The binder covers a patch of strands and loops on a cupin type-2 domain-containing protein from Pseudomonadota, a surface where prolines and aromatic side chains lie among charged residues. Every structure and effect described here is computed, and none is measured.

Target sequence: MKKLAATALSLSLLAAEAHSETSPTLTVTQNGSQPSVKGPTDYFTGQVRVDAPFKGTGNARVSGATVTFEPGARTAWHTHPLGQTLIVTAGTGLVQEEGKPIKRIRPGDTVWIPPHVRHWHGATATTGMTHIAIAETLDGKVVDWMQQVSEQEYGKAADLE

Starting binder: VIDVKFKKGLTPKEQEKEAKKLAKEAAKKAKKEGAENLEEIEEIYYDQYLFMYSQFMPSKKDQ

Backbone model:
């Protein structure tokens, strides 16, 4: 009773500052309960809004958000060390792997971008687009941002159809 | 819509401190606008700012 009780009490006191004192349980985050954030102009061209962020707890590495692109808006070129999944939920979008043709994506489409594949995604010139983006953190990194997509590169989308 | 210029080159600990600072500022602004659930608002904004740092502002490694 003497040493074990003191040890247990000391461990409780040391853990008092930890955020993980309670057992994790599932949560529901209501749509619209979190503020919208403007996509930084360093990494987006045009108007972009980030909503509904989520992040795994504990040792989970997953994170993501809902990203809405106004017509003409797009990401810079970028990579993800563990890849990226996009799930289109509204509008008409574009995705391009470096060195390959632009592909059109629509609600319900799932895009898998493998690790380290250089790509961009966004809306068409005339229609907005919303997708969920999901990625994983590797060694504190989730993404490596590169140059903006030029108007010339983006304009090649007009050749689709 | 939050439109904040996120500082670059912060360590992960510095990003947490900055996110806490911005979240307190957001809660203070919300208080001026009549909001009453200030602790909840501060947590929501903190999580959002920290998320934005993780996605867009690469951190310096801790030394």
């Amino acid at each position: 009773m003497k040493k074990l009780a003191a040890t247990a009490l000391s461990l409780s006191l040391l853990a008092a500052e930890a955020h993980s004192e309670t057992s994790p349980t599932l949560t529901v985050t209501q749509n619209g309960s979190q503020p919208s954030v403007k996509g930084p102009t360093d990494y987006f061209t045009g108007q972009v809004r980030v909503d509904a962020p989520f992040k795994g707890t504990g040792n989970a590495r997953v994170s993501g958000a809902t990203v809405t692109f106004e017509p003409g808006a797009r990401t810079a070129w970028h990579t993800h060390p563990l890849g990226q999944t996009l799930i289109v939920t509204a509008g008409t979008g574009l995705v391009q792997e470096e060195g390959k043709p632009i592909k059109r994506i629509r609600p319900g489409d799932t895009v898998w971008i493998p690790p380290h594949v250089r790509h961009w995604h966004g809306a068409t010139a005339t229609t907005g687009m919303t997708h969920i983006a999901i990625a994983e953190t590797l060694d504190g990194k989730v993404v490596d941002w590169m140059q903006q997509v030029s108007e010339q590169e983006y304009g090649k989308a007009a050749d689709l159809e | 819509v939050i439109d904040v210029k996120f500082k670059k080159g912060l360590t992960p600990k510095e990003q947490e401190k900055e996110a806490k600072k911005l979240a307190k500022e957001a809660a203070k602004k919300a208080k001026k606008e009549g909001a009453e659930n200030l602790e909840e608002i501060e947590e929501i904004y903190y999580d959002q700012y920290l998320f934005m740092y993780s996605q867009f502002m690469p951190s310096k490694k801790d030394q």

The starting binder, 63 residues long, is the first running best. Its N-terminal loop lies along target residues 35 to 38, while its second helix runs from target P35 toward Y43 and W145. Mutations always refer to the binder.

## Variant 1

In the V1->W, I2->A variant, the predicted interaction with the target is weakened. Binder V1 and I2 rest against target P35 to K38, with I2 pairing backbone to backbone with S36 and K38. The variant cannot be placed reliably, so the cause is unclear.

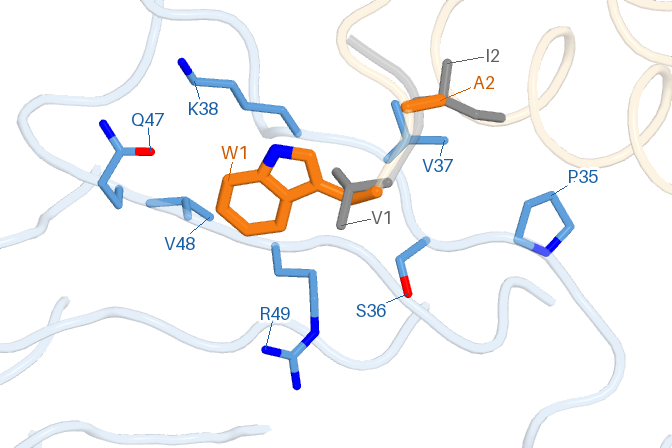
V1->W and I2->A beside target P35 to K38, with old side chains gray, new ones orange and target residues blue. In every panel, a dashed line is a polar contact in that particular model; only those that persist from model to model count as bonds in the text.

## Variant 2

The S54->E variant is predicted to bind more tightly than the running best. The serine, on the second helix, only grazes target V142, whereas glutamate forms a salt bridge with target K55, the likely source of the gain. Binder P58 also settles against target Y43 and W145. E54 is carried forward.

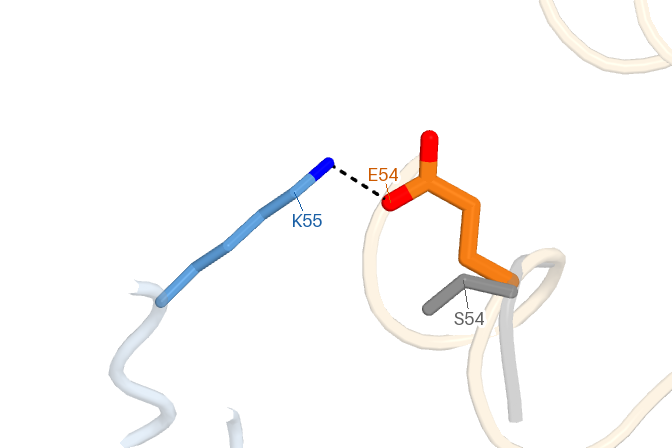
S54->E beside target K55.

## Variant 3

Once I2->D and M52->V are made, the binder is expected to grip more loosely. Aspartate loses the backbone pairing and nonpolar contacts of I2, and neighboring V1 also lets go. The shorter V52 keeps target V37 but exchanges V50 for P40. Either mutation could be responsible.

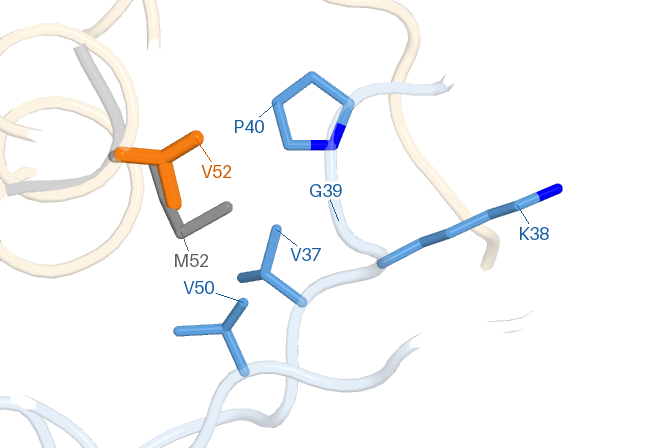
M52->V near target V37, P40 and V50.

## Variant 4

With E16->K and K21->R, the modelled interaction is strengthened, and both are kept. These first-helix positions make no lasting target contact before or after, so the contacts offer no explanation.

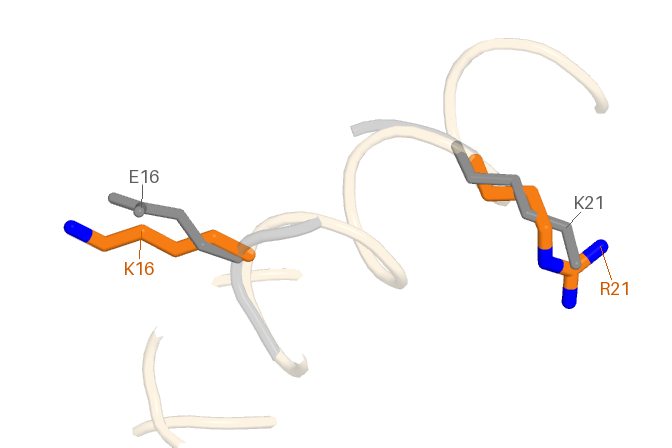
E16->K and K21->R, with no target residue near enough to draw.

## Variant 5

The variant combining F6->Y, F51->L, M52->L and F56->N is predicted to bind far less tightly, and it has no dependable placement. In the running best, F51 lies on target P53, G64 and A65, and F56 on P40, F44 and V50. Removing both rings plausibly costs much nonpolar contact, although the other mutations may contribute.

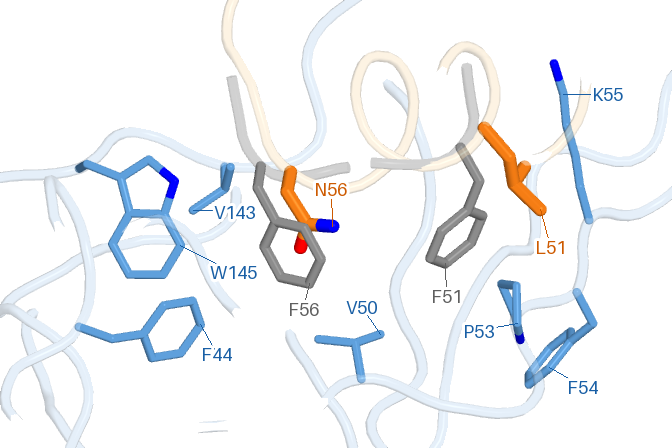
F51->L and F56->N near target F44, V50, P53 and W145.

## Variant 6

After V1->I and P58->L, the computed grip is much looser. Isoleucine keeps the contacts of valine, but leucine leaves target Y43 and W145 and merely brushes K141. This points to the proline, whose rigid ring suits aromatic faces and may steady the loop after the helix.

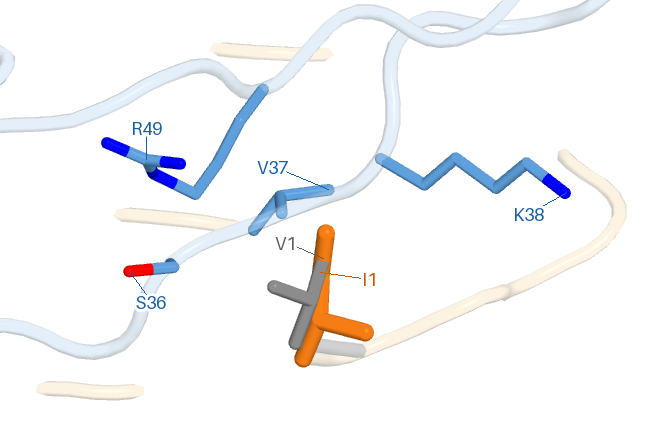
V1->I beside target S36, V37, K38 and R49.

## Variant 7

In the I2->L, D3->E, I44->N, Q55->M variant, the predicted interaction is preserved, and the running best stands. L2 retains the backbone pairing, while E3 loses the salt bridge to target K38. N44 trades contact with target P35 for a hydrogen bond to the S33 backbone, and M55 trades a hydrogen bond to S63 for contact with V142 and V143. Gains and losses may cancel.

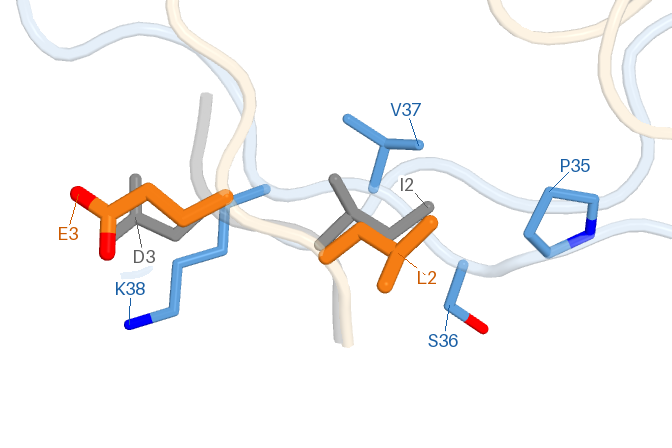
I2->L and D3->E along target P35 to K38.

## Variant 8

The S59->A variant is predicted to bind about as tightly as the running best and is not kept. This loop serine scarcely reaches target G140, and alanine makes no regular contact, so the hydroxyl appears dispensable.

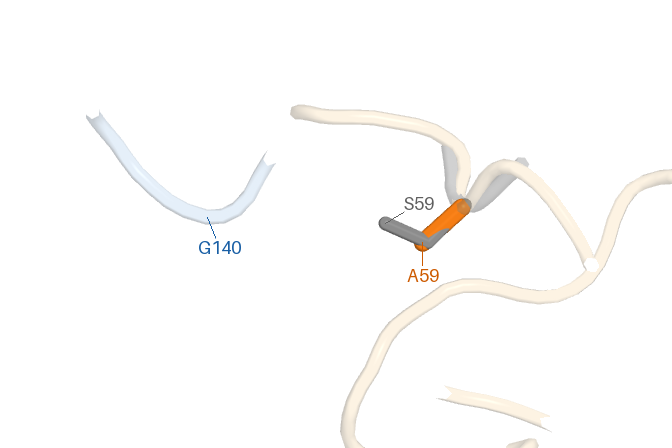
S59->A near target G140.

## Variant 9

Once F51->I, E54->V, M57->F and P58->I are made, the expected grip is far looser, and the binder's position becomes uncertain. Valine cannot form the salt bridge to target K55. The other mutations replace residues lying on target P53, P40, Y43 and W145, so several losses probably combine.

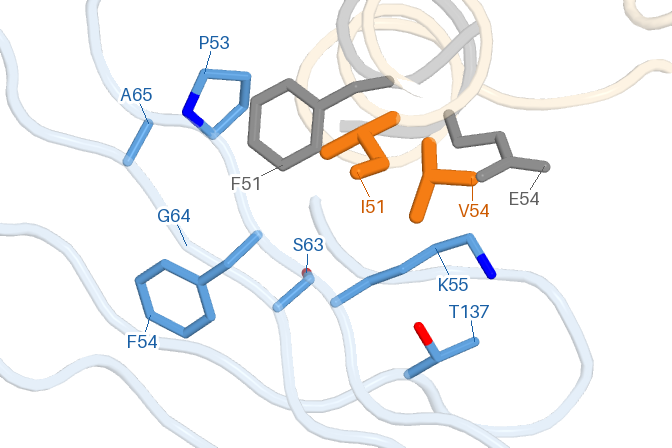
F51->I and E54->V near target P53, K55, G64 and A65.

## Variant 10

With Y45->E and M52->L, the predicted interaction is greatly weakened, and no trustworthy arrangement emerges. Glutamate replaces a ring resting on target P35 with a charge, while branched leucine may fit target V37 and V50 less well than flexible methionine. Their effects cannot be separated.

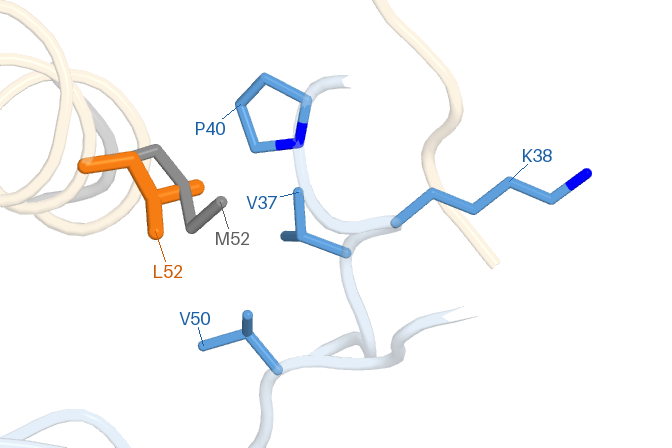
M52->L near target V37, P40 and V50.

## Variant 11

The I2->L, M52->S, Q55->N, M57->L variant is predicted to bind much less tightly. L2 reproduces the isoleucine's contacts, but S52 loses target V50 and hardly reaches V37. N55 loses the hydrogen bond to target S63, and L57 withdraws from P40 and Y43. Shorter side chains seem to leave this surface poorly covered.

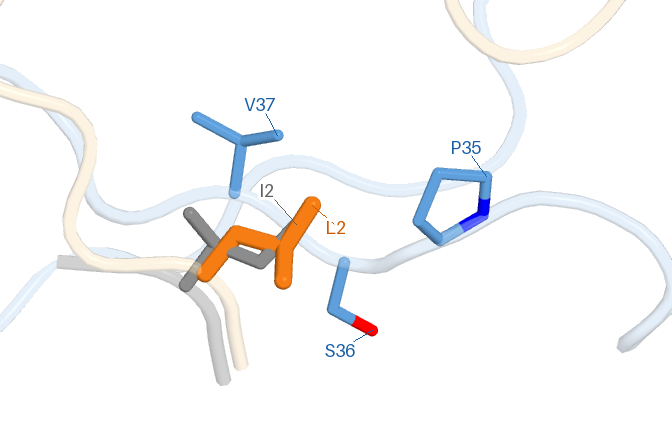
I2->L beside target P35, S36 and V37.

## Variant 12

After F51->Y, M52->L, E54->D and P58->W, the modelled grip is far looser. D54 keeps the salt bridge, and Y51 and W58 gain hydrogen bonds to the backbone of target G64 and G140, respectively. However, Y51 loses target A65, L52 loses V50, and W58 leaves Y43 and W145. The new bonds apparently cannot repay the lost packing.

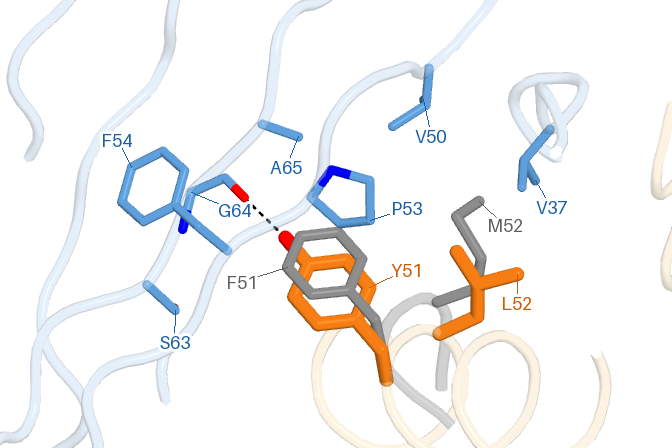
F51->Y and M52->L near target V37, V50, P53 and G64.

## Variant 13

In the K24->R, F56->Y variant, the predicted interaction is strengthened, and both mutations are carried forward. Position 24 stays clear of the target. Like phenylalanine, Y56 sits against target P40, F44 and V50, with a backbone hydrogen bond to W145. These unchanged contacts leave the gain unexplained.

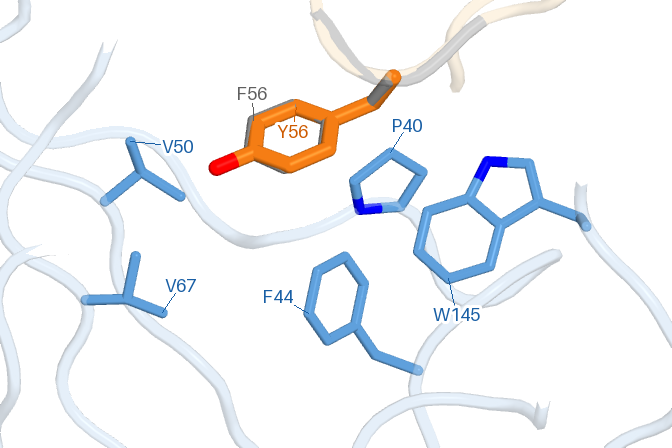
F56->Y among target P40, F44, V50 and W145.

## Variant 14

The D3->M, K8->M, F51->Y, Q55->I variant is predicted to bind far less tightly and finds no convincing placement. The methionines remove the charges that pair with target K38 and D42, and isoleucine lacks the amide that bonds to S63. These polar losses may matter, as may the new hydroxyl at position 51.

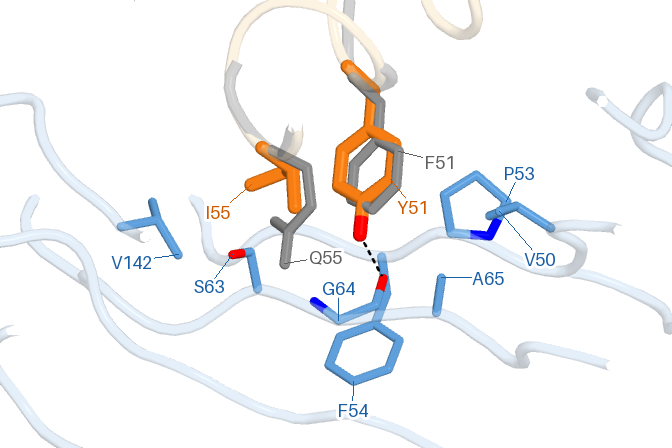
F51->Y and Q55->I near target P53, S63, G64 and A65.

## Variant 15

Once D3->E, K29->E, Q48->M and L50->S are made, the expected grip is about the same, and none is kept. E3 holds the salt bridge to target K38, while positions 29 and 50 have little or no target contact. M48 gives up a hydrogen bond to the target P35 backbone but adds contact with V50 and D51, perhaps an even exchange.

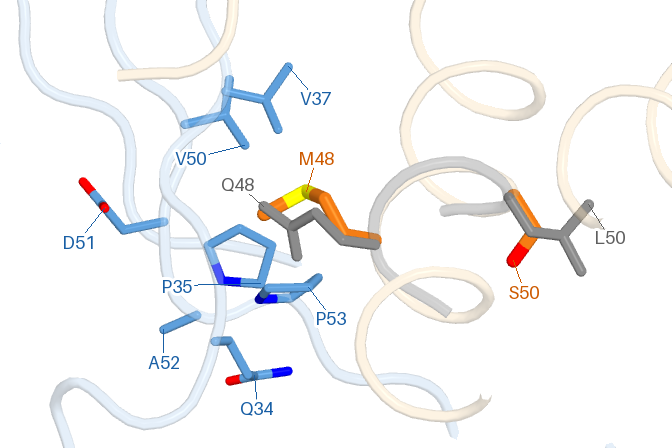
Q48->M and L50->S, with target P35, V37, V50 and P53.

## Variant 16

With L50->E, F51->W, Y56->I and P58->D, the computed interaction is weakened. E50 remains peripheral, and W51 spreads onto target V50 and K55. However, I56 loses target F44 and V50, and D58 keeps only a backbone hydrogen bond to Y43. The larger ring at position 51 does not appear to offset these losses.

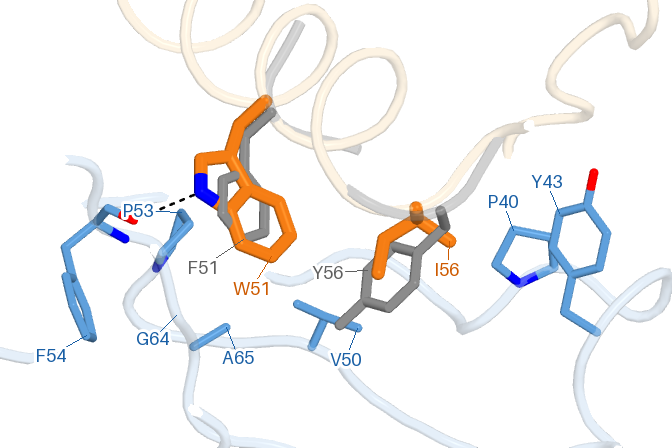
F51->W and Y56->I near target P40, Y43, V50 and P53.

## Variant 17

The R21->K, R24->K, E54->S, Y56->F variant, which restores starting residues, is predicted to bind much less tightly. Positions 21 and 24 remain off the interface, and F56 still packs extensively. S54 loses the salt bridge to target K55, and binder P58 slips off W145, which fits the gain in variant 2 without isolating the cause.

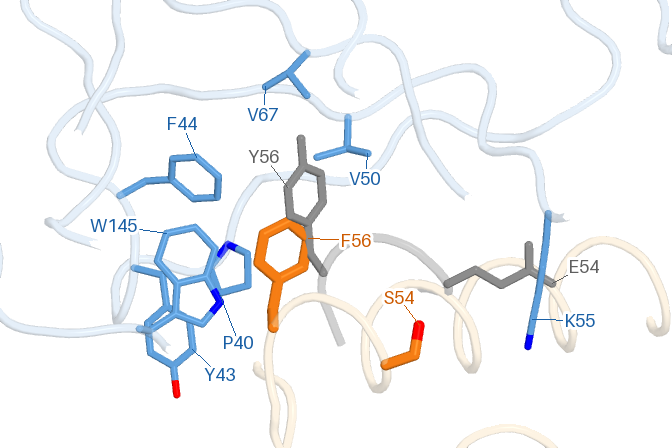
Y56->F and E54->S near target P40, F44, K55 and W145.

## Variant 18

After I2->V, P12->K, I44->L and Q48->M, the binder is expected to grip more tightly, and all are kept. V2 loses side-chain contacts but retains the backbone pairing. K12, on the first helix, newly hydrogen-bonds to the target G140 backbone, and L44 rests on P35, which isoleucine only skims. M48 again trades its hydrogen bond for contact with target V50. Since that exchange accompanies no gain in variant 15, the other mutations probably contribute.

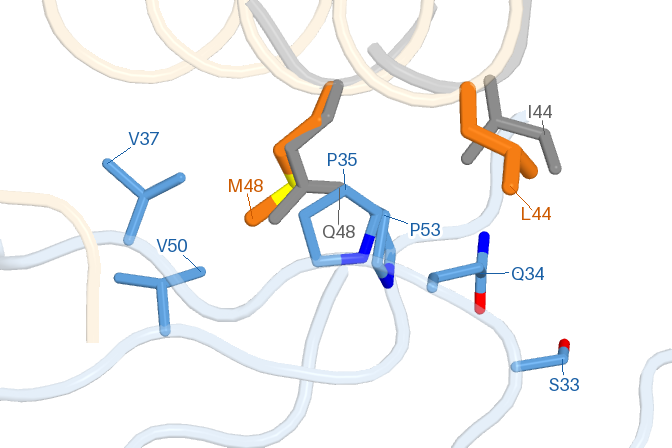
Q48->M and I44->L near target P35, V37, V50 and P53.

## Variant 19

In the K12->R, R24->Q variant, the predicted interaction is preserved, and the running best stands. Arginine keeps the hydrogen bond to target G140 though not the packing, suggesting that either long donor serves. Position 24 still makes no steady contact.

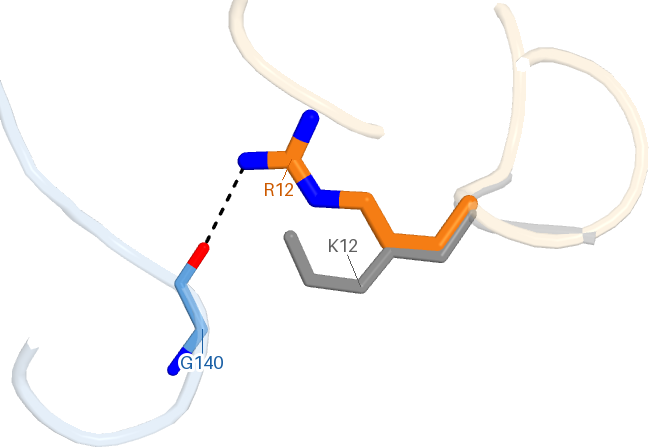
K12->R beside target G140.

## What the target favors

The overall best is variant 18, with a confidently modelled interface and far stronger predicted binding than the start. It carries I2->V, P12->K, E16->K, K21->R, K24->R, I44->L, Q48->M, S54->E and F56->Y.

Final binder: VVDVKFKKGLTKKEQKKEAKRLAREAAKKAKKEGAENLEEIEELYYDMYLFMYEQYMPSKKDQ

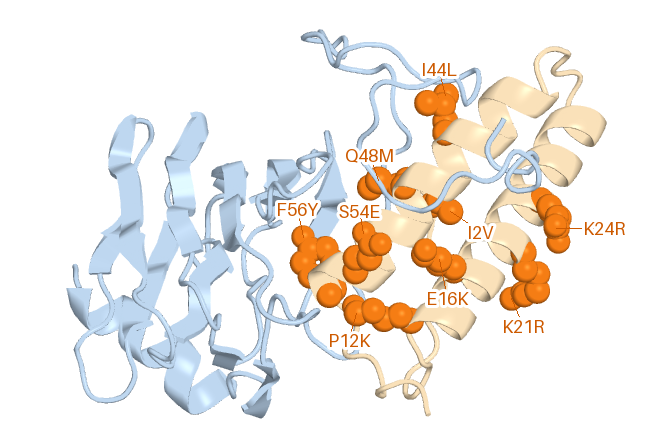
The final complex, with the target pale blue, the binder pale orange and side chains that differ from the start as orange spheres.

The predictions favor a nonpolar face on the second helix and following loop: L44 and Y45 on target P35, M48 and M52 on V37 and V50, and F51 over P53, G64 and A65. An aromatic ring at binder position 56 meets target P40 and F44, while M57 and P58 together cover Y43 and W145.

Around this face, they favor an acid at position 54 for target K55, the only gain traced to a single mutation. The best design also has an aliphatic residue at position 2, whose backbone pairs with target S36 and K38, an acid at 3 for K38, and hydrogen-bond donors at 12 and 55 for G140 and S63.

The predictions disfavor replacing F51, M52 or P58, removing the ring at position 56, and placing an acid at 2 or 45. Every variant with such a change fares worse, although each carries other mutations that may share the blame.